# Fitting a minibinder to a Burkholderia immunity protein

A phenylalanine lies on a strand of this Burkholderia immunity protein, right next to a glutamate. The site around it mixes greasy and polar side chains and is bordered by loops rich in charge. The binder is a helical protein of 69 residues.

Target sequence: MPKTISKQMTAEQQAILMHFTEIGLKWVAGQMSFEEVTRRLGKPEFHSEQIDIIEYAYFPEKVMSISFIFNKLRSTLGKPSIDTFSIEVRDDVRTNIPYERFDRLGLHKVVRGESIDGVRTETADFFYPTGIAQVYGIRPKNSVTFSYRLPLNPDSKFDVYAGFGYLGEWVSESGEWTLNNFRNAVDLRSLTIGRRYLTPEELRQRQQVKRQKYGEMNLCTGMICPETGLWEGWSKNGPTGQFYLEAGRRFPDVRTIPAQVHWYCEHVPGRWMWLKEDDRHKS

Starting binder: MPFGSPISQELQDEIRRRVRDARSPEEALAYVGEVLAKGNEAQQRAIRYVARKALRFNHGKKAANQLPP

Computed backbone of the complex, before any changes:
């Protein structure tokens, strides 16, 4: 009886996958425009505009499908937003790409207990095994996802998450899953790199966290401003004014409201408190 | 397609599989035609999207261009 023969990705095909992944990550991160993407990768082989998305796709060597997806529903005035980059490998193609190959992308592994899309992870590590349900005490799994975040500038209005999905067959001898169970994960089936846009409440909370952080630094006149934004100057008598100040510049003297010791308004050394990011003056 | 597609995930997967496994573009297009005939207008748009992409991937530009967007 003839056996089904699966194809192995060549080293060249693996390199193509890695190259597209690097480009896709930069695009999602806002470090590369889609114009530059097409300049580097060529004209997309597929283009579709639907009610809710715009998709551009490539099919390198007919072994993988690569998609750049824009979201039409998120944009304010009909201008689509960057949403998702993805790769899906043809199911008769074995990739032979260990998950460690992606370590070069500068991604950070998801930390245990950290929220991903509002869901707290329960694993001890950045991996999440899924698949076949266990019935009788043996818990085989046929897939695992390795989850990552991309560190971005603190003023970013979105997070970037990535997931790399692997197919295999794994059994935990102890009944507990550890990274060692998945050291042989080499059959990459798909990957997704996407934006999660911050909510207005998350943005407000970020300002509160920064205000606490910078408040603990006891920032005063003459010290180096740590971040461009709106700052409030404080004299002995309380807040006296708000100013947009630039990172790297020294904090100026604060305004006084002199009613007792100075007959005119002078500036004196004082304390500076963070208020908010300056979207109009981002640098 | 985003969440809320007028065709089921199972049908989408079947379309992708049947187009991939078709021995010729003509066979794939005949199958897609049969599926289209069963759908309403919204379902037909979703079927064409899934099928056009699968045809482009597996059978090339000429085959995919025989379906309207």
């Amino acid at each position: 009886m003839p056996k089904t023969i699966s194809k192995q990705m060549t080293a060249e095909q693996q390199a193509i996958l890695m190259h597209f992944t690097e480009i896709g990550l930069k695009w999602v991160a806002g470090q590369m425009s889609f114009e530059e993407v097409t300049r580097r990768l060529g004209k997309p082989e597929f283009h579709s505009e639907q009610i809710d998305i715009i998709e551009y796709a490539y099919f390198p060597e007919k072994v993988m499908s690569i998609s750049f997806i824009f979201n039409k529903l998120r944009s304010t005035l009909g201008k689509p937003s960057i949403d998702t980059f993805s790769i899906e490998v043809r199911d008769d193609v074995r990739t032979n790409i260990p998950y460690e190959r992606f370590d070069r992308l500068g991604l950070h592994k998801v930390v245990r207990g950290e929220s991903i899309d509002g869901v707290r992870t329960e694993t001890a590590d950045f991996f999440y095994p899924t698949g076949i349900a266990q019935v009788y005490g043996i818990r085989p799994k046929n897939s695992v996802t390795f989850s990552y975040r991309l560190p971005l500038n603190p003023d970013s209005k979105f997070d970037v998450y990535a997931g790399f999905g692997y197919l295999g067959e794994w059994v935990s001898e102890s009944g507990e899953w550890t990274l060692n169970n998945f050291r042989n994960a080499v059959d990459l089936r798909s990957l997704t790199i996407g934006r999660r846009y911050l909510t207005p409440e998350e943005l407000r909370q970020r300002q509160q966290v920064k205000r606490q952080k910078y408040g603990e630094m006891n920032l005063c006149t003459g010290m180096i401003c740590p971040e461009t934004g709106l700052w409030e100057g404080w004299s002995k008598n309380g807040p006296t004014g708000q100013f947009y100040l630039e990172a790297g510049r020294r904090f100026p003297d604060v305004r006084t409201i002199p009613a007792q010791v100075h007959w005119y308004c002078e500036h004196v050394p004082g304390r500076w408190m963070w208020l908010k990011e300056d979207d109009r003056h981002k640098s | 397609m985003p969440f809320g597609s007028p065709i089921s995930q199972e049908l989408q997967d079947e379309i992708r599989r049947r187009v991939r496994d078709a021995r010729s573009p003509e066979e794939a297009l005949a199958y897609v035609g049969e599926v289209l005939a069963k759908g309403n207008e919204a379902q037909q748009r979703a079927i064409r999207y899934v099928a056009r992409k699968a045809l482009r991937f597996n059978h090339g530009k000429k085959a995919a261009n025989q379906l309207p967007p």

Every structure and effect described here comes from computed models of the interface, and none is measured. Each variant is made from the running best, initially the starting binder, and compared with it.

## The strand face and the charged loop

Q: A variant swaps M to L at position 1 and R to K at position 56. Binder M1 has no steady contact, while R56, on helix 3, lies against target F46 and F59 and forms a salt bridge and a hydrogen bond with E45. Is the variant predicted to bind less well than the running best?

A: Yes, much weaker binding is predicted. The variant cannot be placed reliably on the target, so no contacts explain the loss, and neither swap can be blamed alone. Both are dropped.

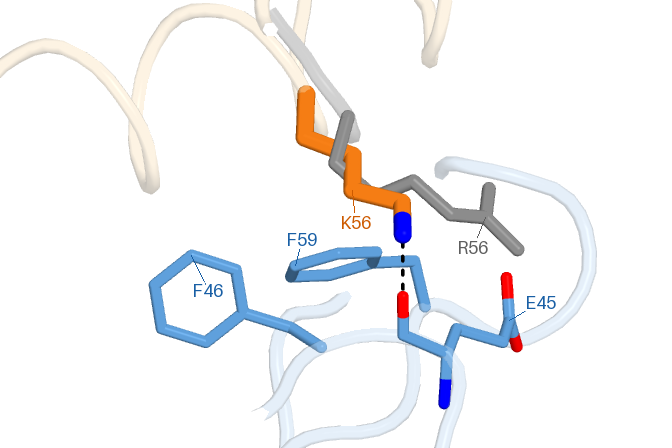
R to K at position 56 beside target E45, F46 and F59, with the old side chain gray, the new one orange and target residues blue, as in all close-ups. These views use one predicted model apiece and draw its polar contacts as dashes; some don't hold up in repeat predictions, and the text doesn't count them.

Q: Swap R to F at position 20, on helix 1, where the arginine forms a salt bridge with target D91. Is the variant expected to bind worse?

A: No, it is expected to bind better, and it becomes the running best. F20 rests against target K3, R90, D91 and D92, with a backbone hydrogen bond to K3, although binder P2 leaves target D52. Even charged residues offer carbon surface, and covering it with a ring probably outweighs the lost ion pair.

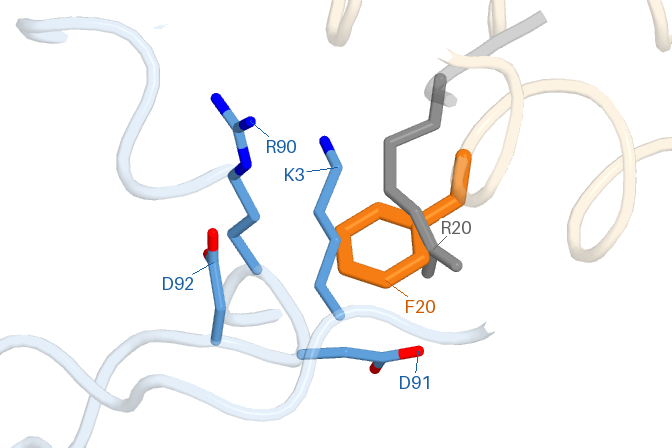
R to F at position 20, with target K3, R90, D91 and D92.

Q: Swap P to S at position 2, Y to W at position 49 and K to Y at position 53. Binder P2 now touches target I53. Y49 meets target S48 and Q50 and hydrogen-bonds to E55, while K53 touches F46, pairs with E55 and hydrogen-bonds to S67. Do the swaps damage predicted binding?

A: They do; predicted binding suffers badly, and all are discarded. No trustworthy arrangement of the complex emerges. Bulkier rings may disrupt the polar network around target E55, but the swaps are not tested separately.

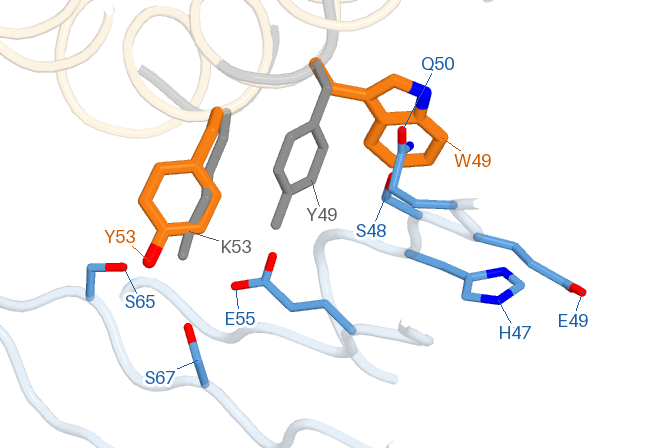
K to Y at position 53 and Y to W at position 49, laid onto the earlier design's pose, with target residues including S48, Q50, E55 and S67.

Q: Binder R56 still pairs with target E45 and touches F46 and F59. Is R to A at position 56 harmful or helpful to the modelled complex?

A: Helpful, and the swap is kept. A56 touches only target F59. Fewer contacts give a better result, perhaps because a long side chain is awkward to fit here and an exposed salt bridge repays little of that cost.

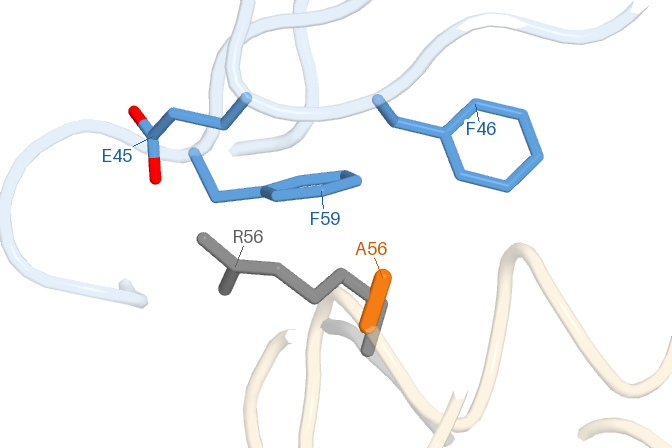
R to A at position 56, with target E45, F46 and F59.

## The periphery and helix 3

Q: Consider N to D at position 40, a binder loop residue with no steady target contact. Does it raise, lower or preserve predicted binding?

A: It roughly preserves it, and the running best stands. D40 also finds no partner, which probably explains the indifference. Binder F20 loses its contact with target D91 at no evident cost.

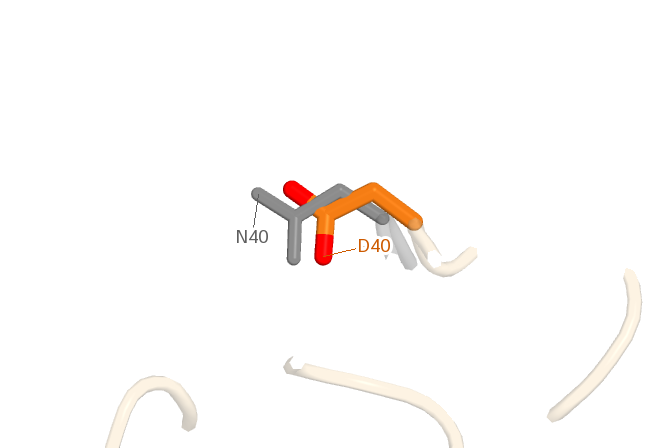
N to D at position 40, with no target residue close enough to draw.

Q: Swap A to I at position 56, where the alanine touches target F59. Is the variant predicted to bind less well than the running best?

A: Yes, weaker binding is predicted, so alanine stays. I56 reaches target F46 as well as F59, and binder Y49 and K53 gain contacts with F46 and F59 respectively. These gains do not explain the decline. A branched side chain may fit less comfortably here, and it favors a helix less than alanine does.

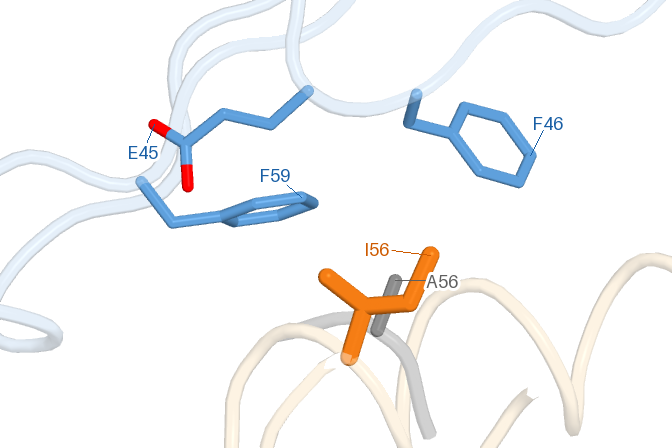
A to I at position 56, with target E45, F46 and F59.

Q: Swap M to S at position 1 and K to N at position 61. Binder M1 now touches target Q50, and K61, on helix 4, sits near the like charge of target K43. Is the variant expected to bind worse?

A: No, about equally, and it is not adopted. S1 hydrogen-bonds to target D52 and N61 to the backbone of E45, while binder A56 gains contacts with target F46 and K62. Exposed hydrogen bonds may do little more than replace bonds to water.

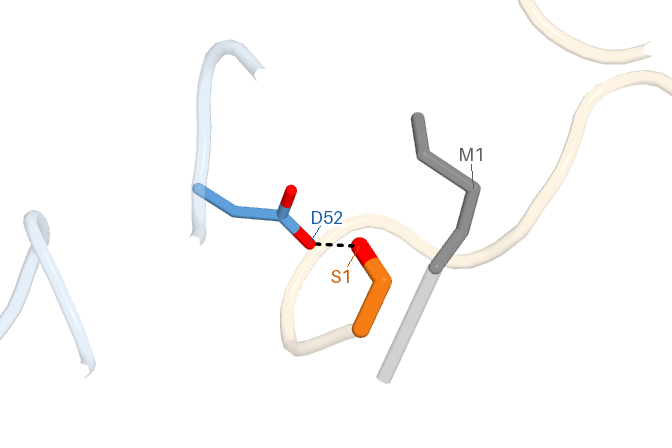
M to S at position 1 beside target D52, with the old binder laid onto the new pose.

## The charged loop and its neighbors

Q: Swap F to R at position 20 and F to R at position 57. Binder F20 covers target K3 and R90 to D92, while F57 nestles among target F59, K62, V63, M64, S65 and R90. Does this damage predicted binding?

A: It does; predicted binding suffers, and both phenylalanines stay. R20 regains the salt bridge with target D91 but sits near the positive R90. R57 keeps only target F59 and S65. Arginine is already the poorer choice at position 20, so the cost of losing the ring at 57 is uncertain.

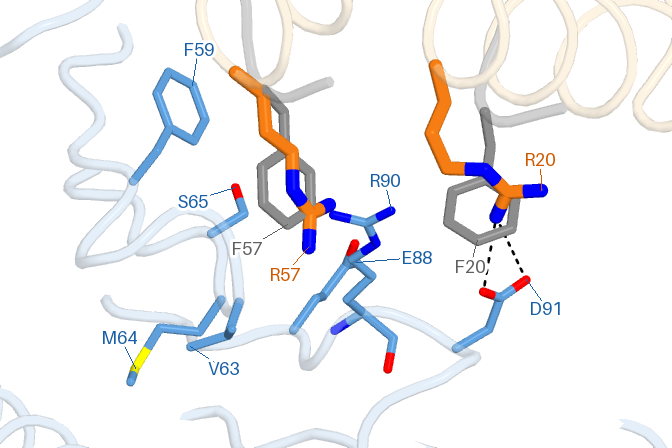
F to R at positions 57 and 20, with target F59, V63, M64, S65, E88, R90 and D91.

Q: Swap F to Y at position 20, E to R at position 34 and K to E at position 61. Binder F20 covers the same charged patch, E34 has no steady contact, and K61 is near target K43. Is this harmful or helpful to the modelled complex?

A: Harmful, so none is kept. Y20 touches target R90 and hydrogen-bonds to D92 but loses K3 and D91, while R34 and E61 find no steady partners. Binder F3 also leaves target D52, and F57 leaves R90. The hydroxyl may shift the ring, though the other swaps could contribute.

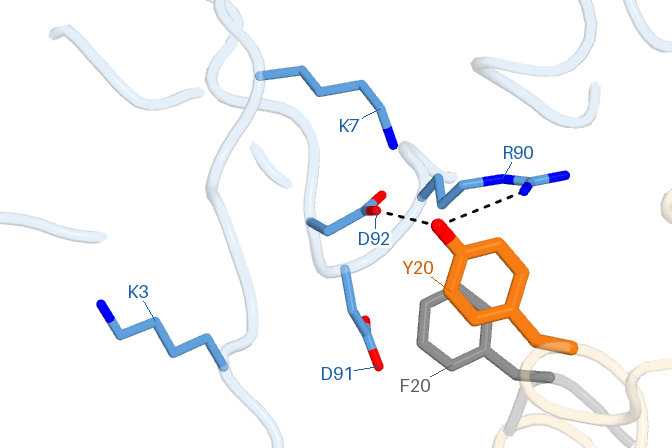
F to Y at position 20, with target K3, K7, R90, D91 and D92.

Q: Consider F to E at position 20, R to F at position 52 and K to L at position 61. Binder F20 and K61 sit as before, and R52 only grazes target F46 and H47. Do these raise, lower or preserve predicted binding?

A: They lower it sharply and are dropped. The model finds no dependable placement. Glutamate beside target D91 and D92 could be repelled, but its share of the loss is unknown.

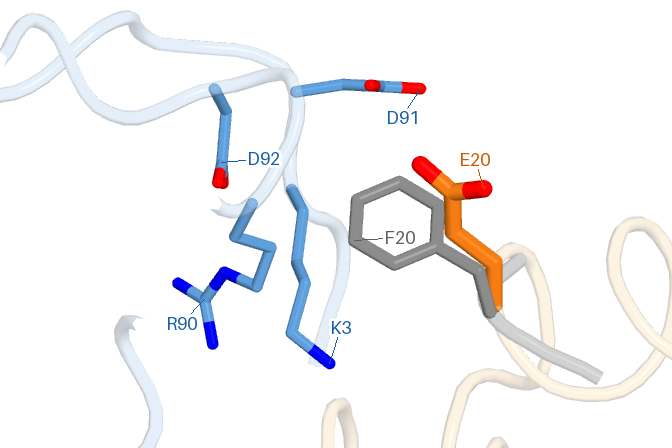
F to E at position 20, with target K3, R90, D91 and D92.

## Across the sheet

Q: Swap P to L at position 2 and A to M at position 64. Binder P2 touches target I53, and A64, on helix 4, has no steady contact. Is the variant predicted to bind less well than the running best?

A: No; better binding is predicted, and both swaps carry forward. L2 reaches target I53, I69 and D83, and binder M64 meets target F46. Binder Y49 also gains F46, and K53 gains target F59. Covering more greasy surface is the likely benefit, though neither swap can be credited alone.

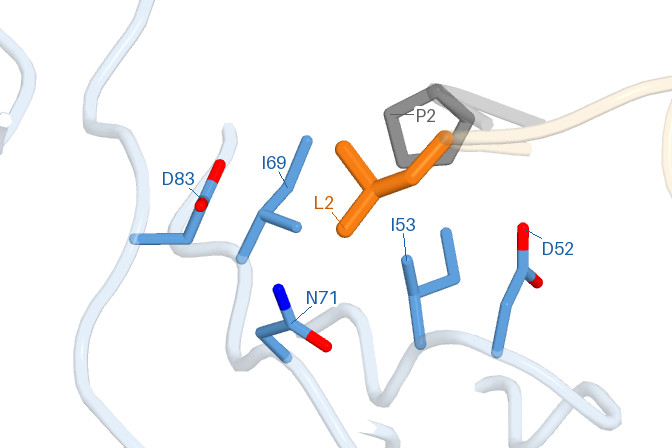
P to L at position 2, with target D52, I53, I69, N71 and D83.

Q: Swap F to R at position 20, A to R at position 56 and M to A at position 64. These binder residues touch, respectively, the charged patch around target R90, target F59 and target F46. Is the variant expected to bind worse?

A: Yes, far worse, and the running best stands. R20 pairs with target D91 but lies against the like-charged R90, R56 pairs with E45, and A64 loses F46. Restoring the original salt bridges apparently cannot repay what these reversions give up, in line with the earlier single swaps.

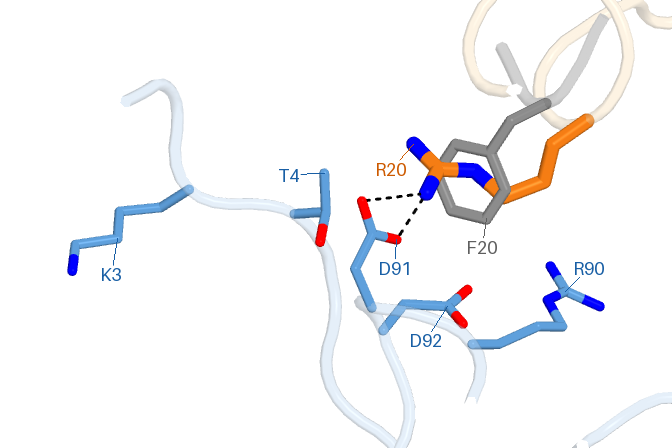
F to R at position 20, with target K3, T4, R90, D91 and D92.

## The loop around target D52

Q: Swap G to L at position 4, N to D at position 40 and H to F at position 59. Binder G4 and N40 have no steady contacts, and H59 just brushes target K62. Does this damage predicted binding?

A: It doesn't; predicted binding improves, and all three are kept. L4 lies against target D52 and L73, with a backbone hydrogen bond to D52. Nearby, binder L2 gains target Q50 as M1 loses it, and F3 gains D83. Binder D40 remains unengaged, and binder F59 still only brushes K62. The leucine is the likeliest contributor, although it is not tested alone.

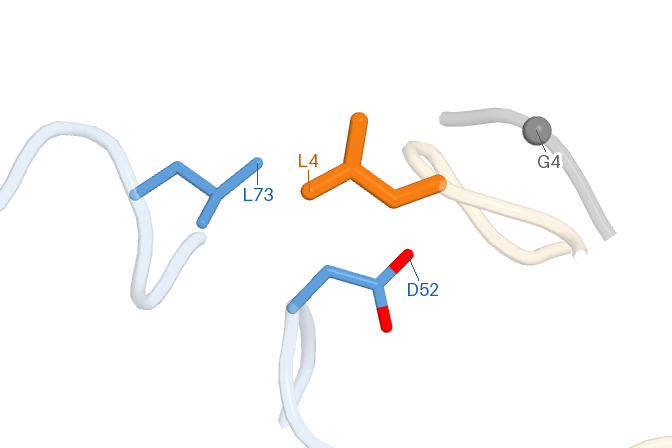
G to L at position 4, with target D52 and L73.

Q: Swap F to Q at position 3 and D to H at position 21. Binder F3 sits among target D52, I53, N71, L73 and D83, with a backbone hydrogen bond to D52, while D21 grazes target K3. Is this harmful or helpful to the modelled complex?

A: Harmful, so neither is kept. Q3 scarcely reaches target D52, binder L4 loses D52 and L73, and L2 loses Q50. H21 does gain a hydrogen bond to target D91. The ring probably anchors the binder's N-terminal loop, though the histidine's effect is not isolated.

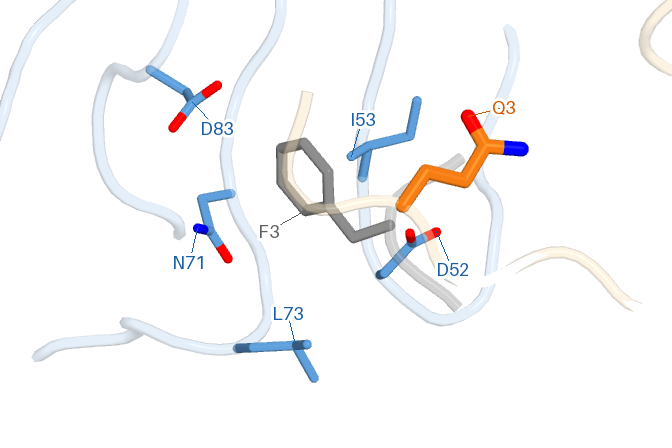
F to Q at position 3, with target D52, I53, N71, L73 and D83.

## What the target wants

The overall best is the variant that introduces L4. It differs from the start at L2, L4, F20, D40, A56, F59 and M64, and it is predicted to bind far better, with a confidently modelled interface.

Final binder: MLFLSPISQELQDEIRRRVFDARSPEEALAYVGEVLAKGDEAQQRAIRYVARKALAFNFGKKAMNQLPP

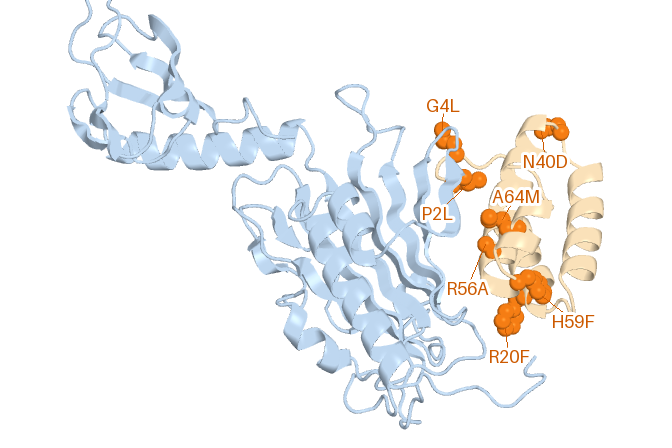
The final complex, with the target pale blue, the binder pale orange and side chains that differ from the start as orange spheres.

The predictions favor hydrophobic binder residues at positions 2 to 4, covering target I53 and L73 while the backbone hydrogen-bonds to D52. They favor phenylalanine at position 20, against the target's R90 to D92 loop, and a small alanine at position 56, beside target F59.

The favored design also keeps binder Y49 and K53 bonded to target E55, F57 against target F59 and K62 to S65, and M64 against target F46. Support for these residues, as for positions 2 to 4, comes from grouped swaps and is less certain.

The predictions argue against arginine at position 20, arginine or isoleucine at 56 and, more tentatively, polar replacements for the rings at 3, 20 and 57. An extra salt bridge or exposed hydrogen bond is no guarantee of better predicted binding to this target.